# Nanobody variants against a bacterial DUF5678 domain-containing protein

Target, a DUF5678 domain-containing protein: MLKRGTPEFERYWEDQEWALDHYTELMAQYLDQWVAVVNKQVVAAGEGIKEARRVAKEKTGEEHIPVIFLEGSFRVY

Starting nanobody, numbered sequentially along the chain: DVQLQESGGGLVQAGGSLRLSCAASGSISDAFFMGWWRQAPGKEREFVARIRIDGKIKLADSVKGRFTISIDSAENTLALQMNRLKPEDTAVYYCFALRGRIYWGQGTQVTVSS

This is the structural model for those sequences.
């Protein structure tokens, strides 16, 4: 469990904020995929959330990694 | 899944105030962000404000000092207090929540007359 007030806690949220801020660009690139974000970068992507998280862990060594689905078929209005 | 319903839009004179509400249902208790985007006629949808579940807030530069965002977790509602409204704030305002993906509401119209 991430503890509030730690750098790991803040990075986890900042990476999600980065993904939200770049959602349109990410959706165009990773349509209908799960993307794992570490240090404001997509480090893994795929059709399965567990595989994306596993690959991201192997690449970065980070324990807590946000994984976000980029829905291309969902209408944004 | 999260379901979002906006309310509180309407017509207001420049300089006036308006409070938007977004009622949320479903699995909102662990949503990471909620917030507002808006879309004026003929323009792209733009970010307005967001709040993190622990209370951290970000506002677009164009609304800082005029808009305030808050969440009532007991009522599962998100609010946007809009003060000193300008005609350029005229838009459809959409509530959103991020929990693995973005959920959007249907939108509520805000019209600011000069």
């Amino acid at each position: 469990m991430l503890k509030r007030g730690t750098p790991e806690f803040e990075r986890y949220w900042e990476d999600q904020e980065w993904a939200l801020d770049h959602y349109t660009e990410l959706m165009a690139q990773y349509l209908d995929q799960w993307v794992a974000v570490v240090n404001k970068q997509v480090v893994a992507a795929g059709e399965g959330i567990k595989e994306a998280r596993r690959v991201a862990k192997e690449k970065t060594g980070e324990e807590h990694i946000p994984v976000i689905f980029l829905e291309g078929s969902f209408r944004v209005y | 899944d999260v379901q979002l319903q906006e309310s509180g839009g309407g017509l207001v004179q420049a300089g006036g105030s308006l409070r938007l509400s977004c009622a949320a249902s479903g699995s909102i208790s662990d949503a990471f962000f909620m917030g507002w985007w808006r879309q004026a006629p003929g323009k792209e949808r733009e970010f307005v404000a967001r709040i993190r579940i622990d209370g951290k807030i970000k506002l677009a530069d164009s609304v800082k000092g005029r808009f305030t965002i808050s969440i009532d977790s007991a009522e599962n509602t998100l609010a946007l207090q809009m003060n000193r409204l300008k005609p350029e704030d005229t838009a459809v305002y959409y509530c959103f929540a991020l929990r693995g993906r973005i959920y959007w509401g249907q939108g509520t119209q805000v019209t600011v007359s000069s």

All structures and binding effects described here are model predictions, and none was measured in an experiment.

## The loops facing the target's helices

The first variant changed I to V at position 28, F to D at position 32 and I to M at position 102. In CDR1, I28 had no stable contact and F32 lay against target W13 and Q16, while I102 in CDR3 touched target L20 and Y23. The variant came out ahead in the prediction and became the working design. D32 retained only W13, M102 kept the same partners, and framework W37 reached target Y23. No single swap could be credited.

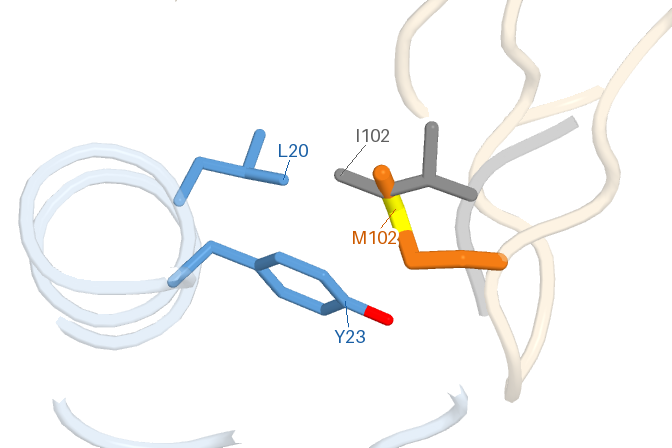
I to M at binder position 102 near target L20 and Y23, with the old side chain gray, the new one orange and target residues blue. Here and below, any dashes link polar atoms that lie close in one sampled model; the discussion ignores those that don't recur across predictions.

Next came F to L at position 33 and F to M at position 96. F33 had covered target W13, Q16, E17 and L20, whereas F96 in CDR3 only grazed L20. By the model, this variant was less likely to bind. The pose shifted, L33 held only L20, and M96 made no lasting contact. Leucine probably could not cover the helix as the broad ring had.

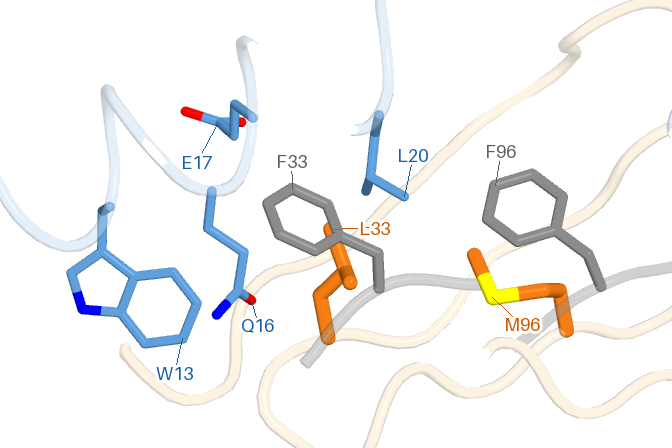
F to L at position 33 and F to M at position 96, with target W13, Q16, E17 and L20.

R to G at position 52, in CDR2, was paired with L to T at position 98, in CDR3. R52 had rested on target W13 and formed a salt bridge with E17, and L98 had packed against target L20 and I68. The pair fell behind in the prediction. G52 hardly reached W13, T98 hydrogen-bonded to target Q16, and binder G100 lost its backbone bond to target F69. The new polar bond apparently did not repay these losses.

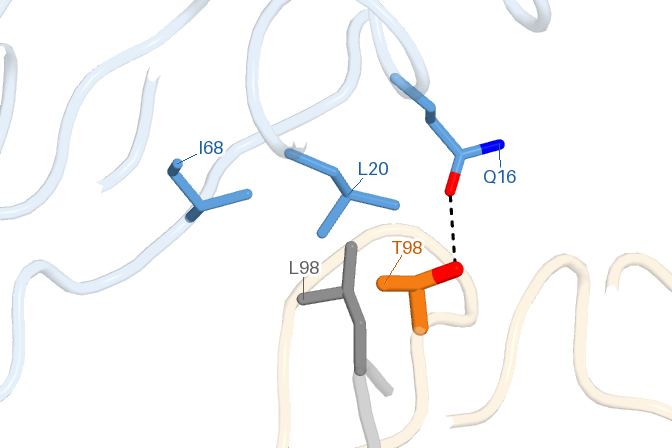
L to T at position 98, with target Q16, L20 and I68.

Another variant combined I to L at position 53 with K to N at position 56. These CDR2 residues had contacted target W13 and E17, respectively. The model rated it less likely to bind. Both replacements barely reached those partners, and neutral asparagine could not keep lysine's salt bridge, a plausible part of the cost.

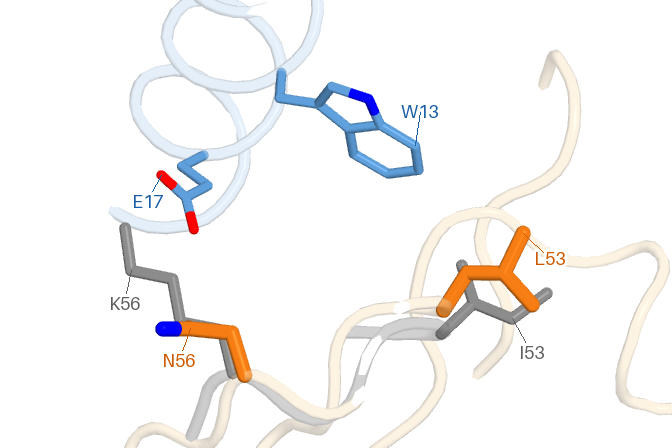
I to L at position 53 and K to N at position 56, with target W13 and E17.

R to V at position 50 and R to W at position 52 replaced arginines that had paired with target D21 and E17 and leaned on L20 and W13. This variant came out far behind in the prediction. No reliable pose emerged, so removing positive charge beside an acidic helix remained only a possible cause.

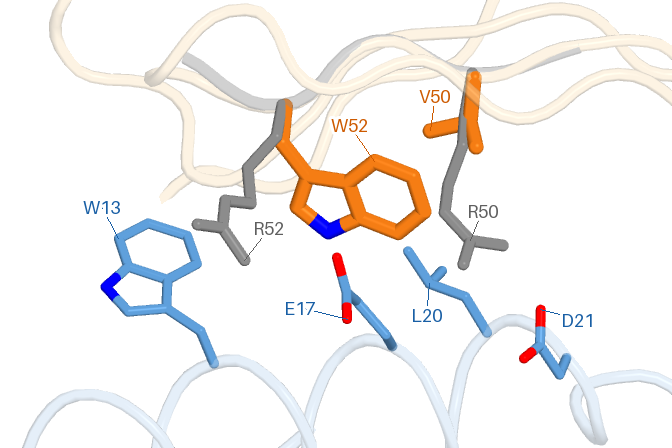
R to V at position 50 and R to W at position 52, laid onto the earlier pose, with target W13, E17, L20 and D21.

## The helical face and neighboring strands

One variant made the swaps F to A at position 33, K to I at position 58 and G to N at position 100. F33 had spanned the helix, K58 had formed a salt bridge with target D21, and G100 had bonded to the backbone of target F69. It was much less likely to bind, by the model. N100 kept that bond and added contacts with target W34, I49 and V67, but A33 lost its hold and I58 only brushed E17. Those losses may have outweighed the gains.

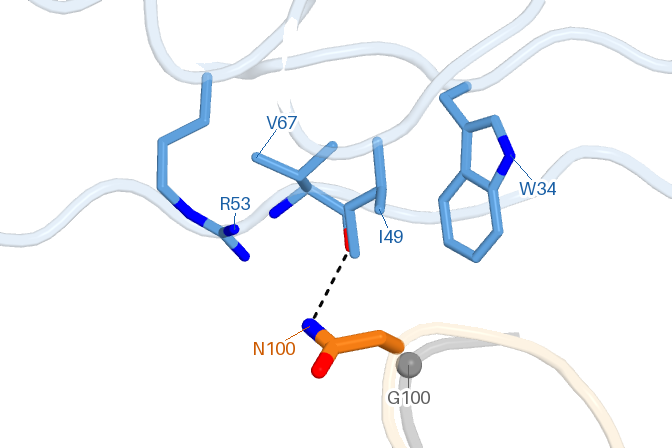
G to N at position 100, with target W34, I49, R53 and V67.

The following swaps were D to Y at position 32, F to W at position 33 and Y to F at position 103. D32 and F33 had both touched target W13, while Y103 had no stable partner. The prediction put the variant behind. Y32 stayed on W13, W33 kept the ring's contacts except Q16, and F103 remained unengaged. The larger ring may have fitted the helix less well.

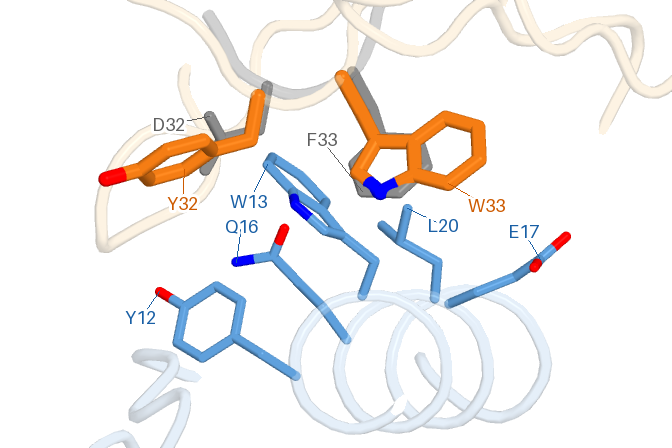
D to Y at position 32 and F to W at position 33, with target Y12, W13, Q16, E17 and L20.

A to L at position 31 accompanied L to F at position 98. A31 had made no stable contact, and L98 had sat against target L20 and I68. This variant came out far ahead in the prediction and became the working design. L31 still had no partner, while F98 kept both hydrophobic neighbors. The ring probably filled the space between helix and strand better, although an indirect contribution from L31 was not excluded.

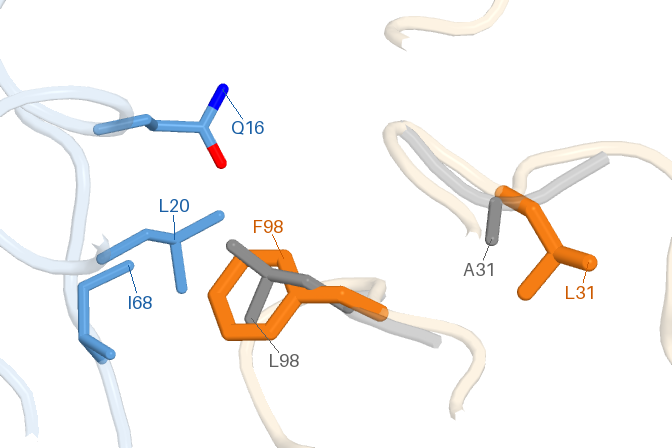
A to L at position 31 and L to F at position 98, with target Q16, L20 and I68.

F to W at position 98 and G to S at position 100 enlarged the residues facing target L20 and I68 and the F69 backbone. Binding became much less likely, by the model. W98 added contact with target Y23 and a hydrogen bond to Q16, and S100 kept the backbone bond. The contacts did not explain the drop, though crowding or loop strain was possible.

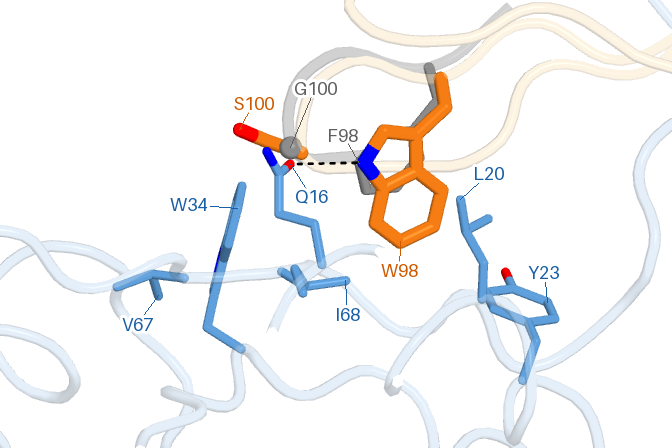
F to W at position 98 and G to S at position 100, with target Q16, L20, Y23, W34, V67 and I68.

D to Y at position 54 was tried with F to N at position 98. D54 had only skimmed target R4, while F98 had packed against L20 and I68. The variant finished far behind in the prediction and could not be placed with confidence. A small polar amide was probably ill suited to the hydrophobic site at 98.

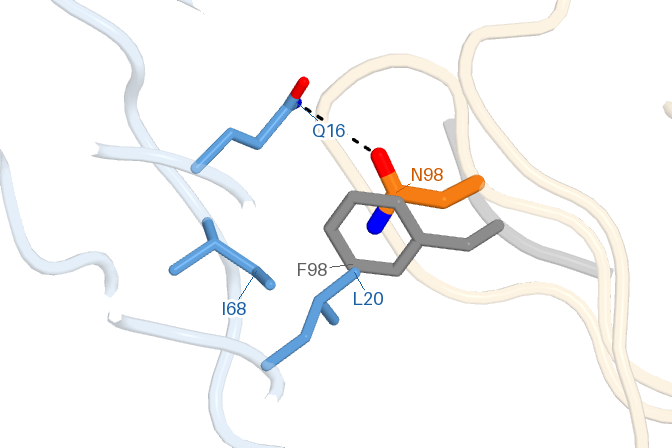
F to N at position 98, with target Q16, L20 and I68.

D to Y at position 32, beside target W13, was then combined with F to L at position 98, between L20 and I68. The model judged this variant much less likely to bind. Y32 still touched W13, and L98 kept its partners and added Q16, but binder G100 and R101 lost contact with target F69. The reversal supported a preference for phenylalanine at 98, though Y32 may have shared the cost.

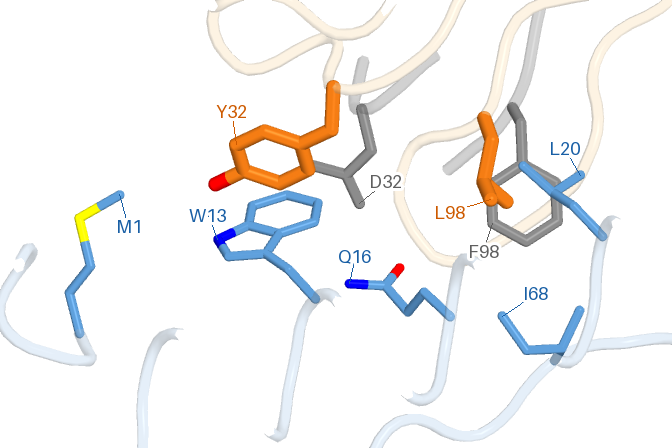
D to Y at position 32 and F to L at position 98, with target M1, W13, Q16, L20 and I68.

## The surface around target L20 and D21

The next variant carried R to K at position 50, F to L at position 98 and Y to M at position 103. R50 had paired with target D21 and shared L20 with F98, while Y103 lacked a stable contact. It came out far behind in the prediction. Without a dependable pose, the contribution of each swap stayed unclear.

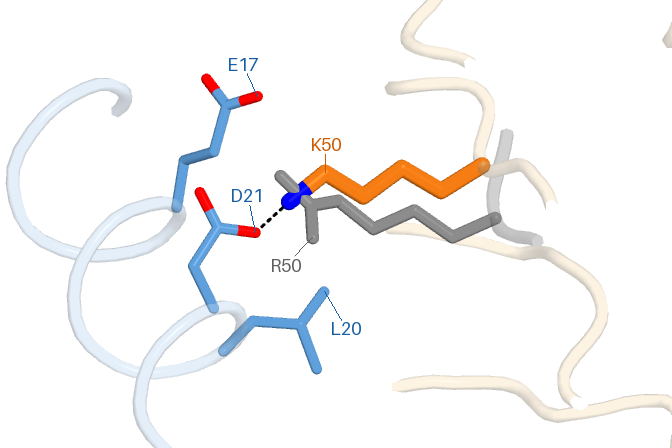
R to K at position 50, with target E17, L20 and D21.

R to K at position 50, by target L20 and D21, was also paired with Y to L at position 103, which had no partner. This variant was much less likely to bind, by the model. K50 formed salt bridges with target E17 and D21, R52 lost its bridge to E17, and L103 stayed unengaged. Charge alone seemed insufficient: arginine's flat guanidinium group may have mattered, or Y103 may have supported the loop.

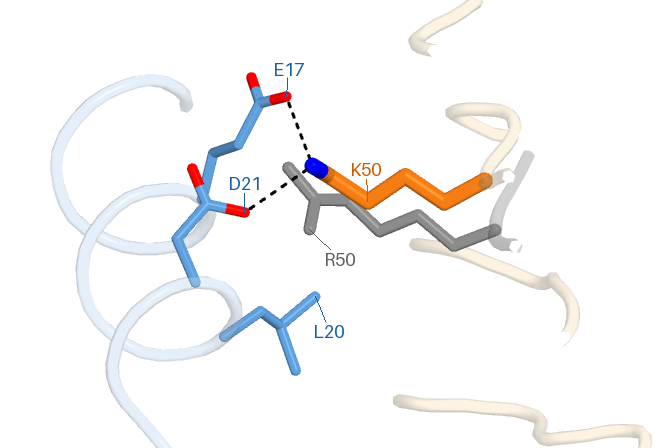
R to K at position 50 in the variant with L103, with target E17, L20 and D21.

F to I at position 33, R to Y at position 50 and F to E at position 98 replaced residues that all touched target L20. The prediction left the variant far behind, with no trustworthy pose. Placing a charge against L20 and I68 was probably costly, as was losing the ring at 33 and the salt bridge to D21.

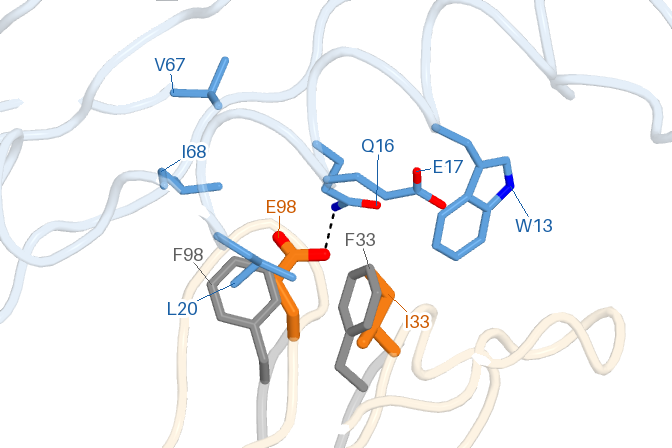
F to I at position 33 and F to E at position 98, with target W13, Q16, E17, L20, V67 and I68.

Another combination was R to N at position 50, F to Y at position 98 and R to M at position 101. The old residues had engaged target D21, I68 and F69, respectively, with R50 and F98 also on L20. By the model, binding was much less likely. The placement was uncertain, so the added hydroxyl at 98 could not be judged apart from the lost arginines.

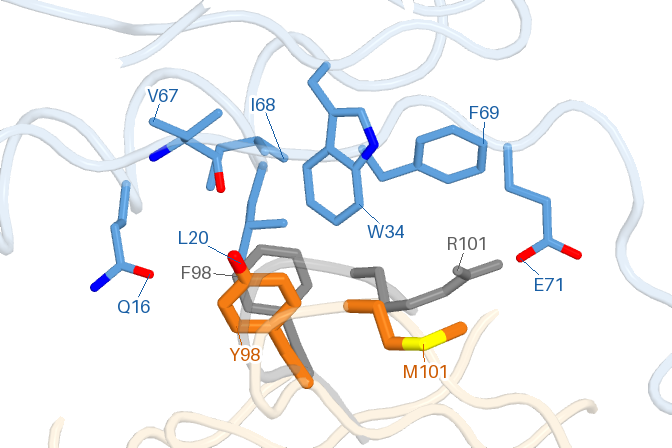
F to Y at position 98 and R to M at position 101, laid onto the earlier pose, with target Q16, L20, W34, V67, I68, F69 and E71.

## The W13 patch and the F69 strand

F to K at position 33 and R to N at position 52 altered residues that both contacted target W13 and E17. The variant landed far behind in the prediction. K33 gained a salt bridge to E17 and a hydrogen bond to Q16 but left W13, while N52 touched W13 and hydrogen-bonded to E17. Polar bonds apparently could not replace the aromatic packing.

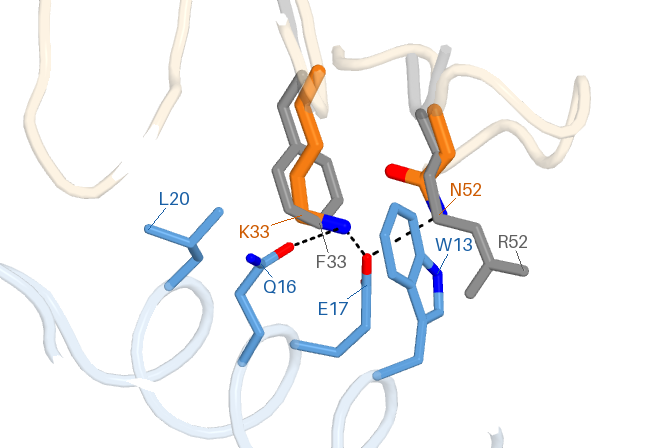
F to K at position 33 and R to N at position 52, with target W13, Q16, E17 and L20.

R to D at position 52 came with I to S at position 53. R52 had engaged target W13 and E17, while I53 no longer had a stable contact. The model found this variant more likely to bind, and it became the working design. D52 packed against W13 and hydrogen-bonded to it, and S53 hydrogen-bonded to target R4. These bonds may have outweighed placing D52 near the like-charged E17, which binder K56 could help offset.

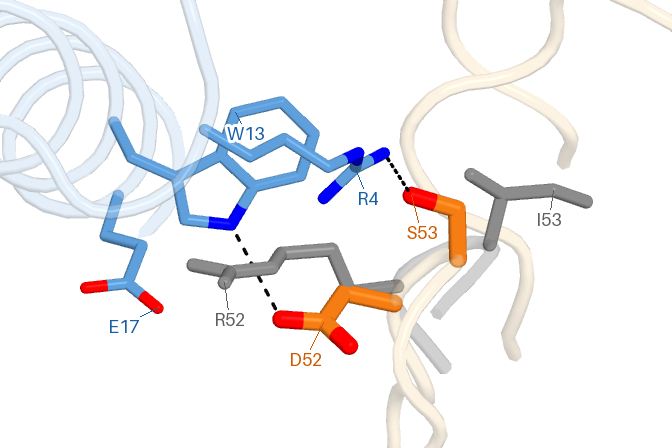
R to D at position 52 and I to S at position 53, with target R4, W13 and E17.

D to P at position 32 and G to W at position 100 changed the residues beside target W13 and the F69 backbone. The result was far behind in the prediction. P32 stayed on W13, and W100 kept the backbone bond and reached target W34, but D52 lost its hydrogen bond to W13. Proline's rigidity or the loss of glycine's flexibility may have strained the loops.

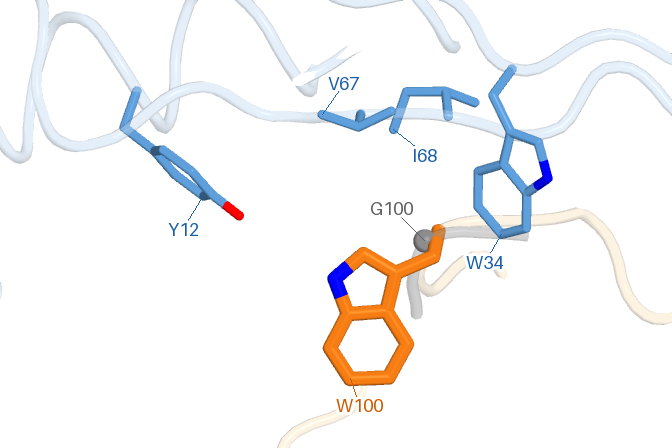
G to W at position 100, with target Y12, W34, V67 and I68.

A further variant changed D to L at position 32, F to L at position 33 and R to S at position 101. D32 had touched target W13, F33 had spanned the helix, and R101 had rested on F69 while pairing with E71. It was much less likely to bind, by the model, and gave no credible pose. Weakening both the helix and strand contacts was a possible cause.

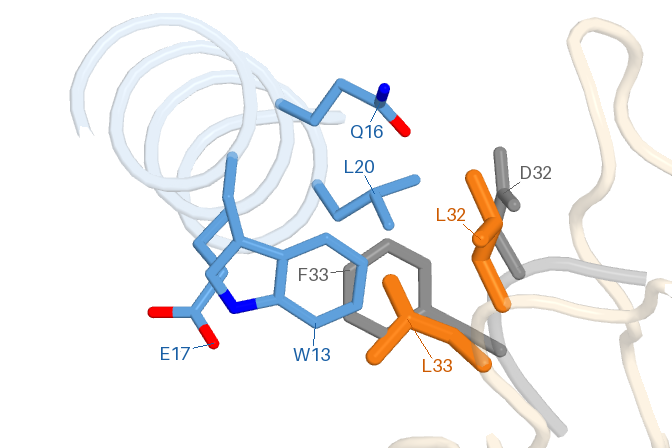
D to L at position 32 and F to L at position 33, with target W13, Q16, E17 and L20.

## What the predictions favored

The best design carried V28, L31, D32, D52, S53, F98 and M102. It came out far ahead of the start in the prediction, with a confidently modelled interface.

Its sequence: DVQLQESGGGLVQAGGSLRLSCAASGSVSDLDFMGWWRQAPGKEREFVARIDSDGKIKLADSVKGRFTISIDSAENTLALQMNRLKPEDTAVYYCFAFRGRMYWGQGTQVTVSS

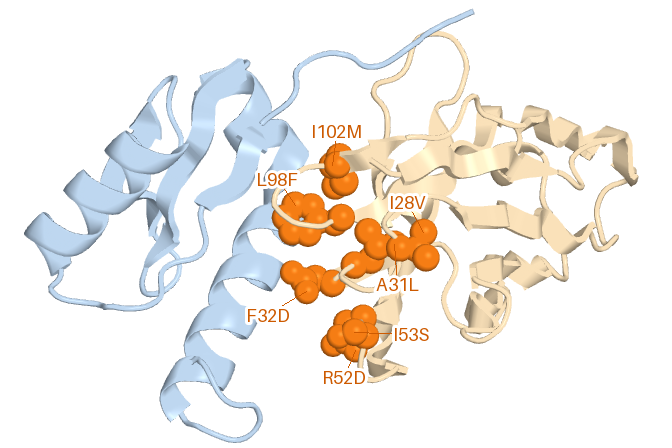
The final complex, with the target pale blue, the binder pale orange and side chains that differ from the start as orange spheres.

The predictions favored phenylalanine at binder position 33, across target W13, Q16, E17 and L20, and at position 98, between L20 and I68. Hydrophobic packing continued with binder W37 and M102 on target Y23, and W104 on F74.

Around this core, they favored binder R50 and K58 opposite target D21, K56 opposite E17, and R101 beside F69 and E71. Short polar residues suited the CDR2 tip, where D52 bonded to target W13, and S53 and D54 engaged R4. Glycine was preferred at 100, where the backbone paired with target F69.

The changes to avoid were smaller, larger or polar replacements for F33 and F98, any side chain at 100, and substitutes for R50, even lysine. These preferences were inferred from combined swaps, and extra contacts alone did not reliably improve predicted binding.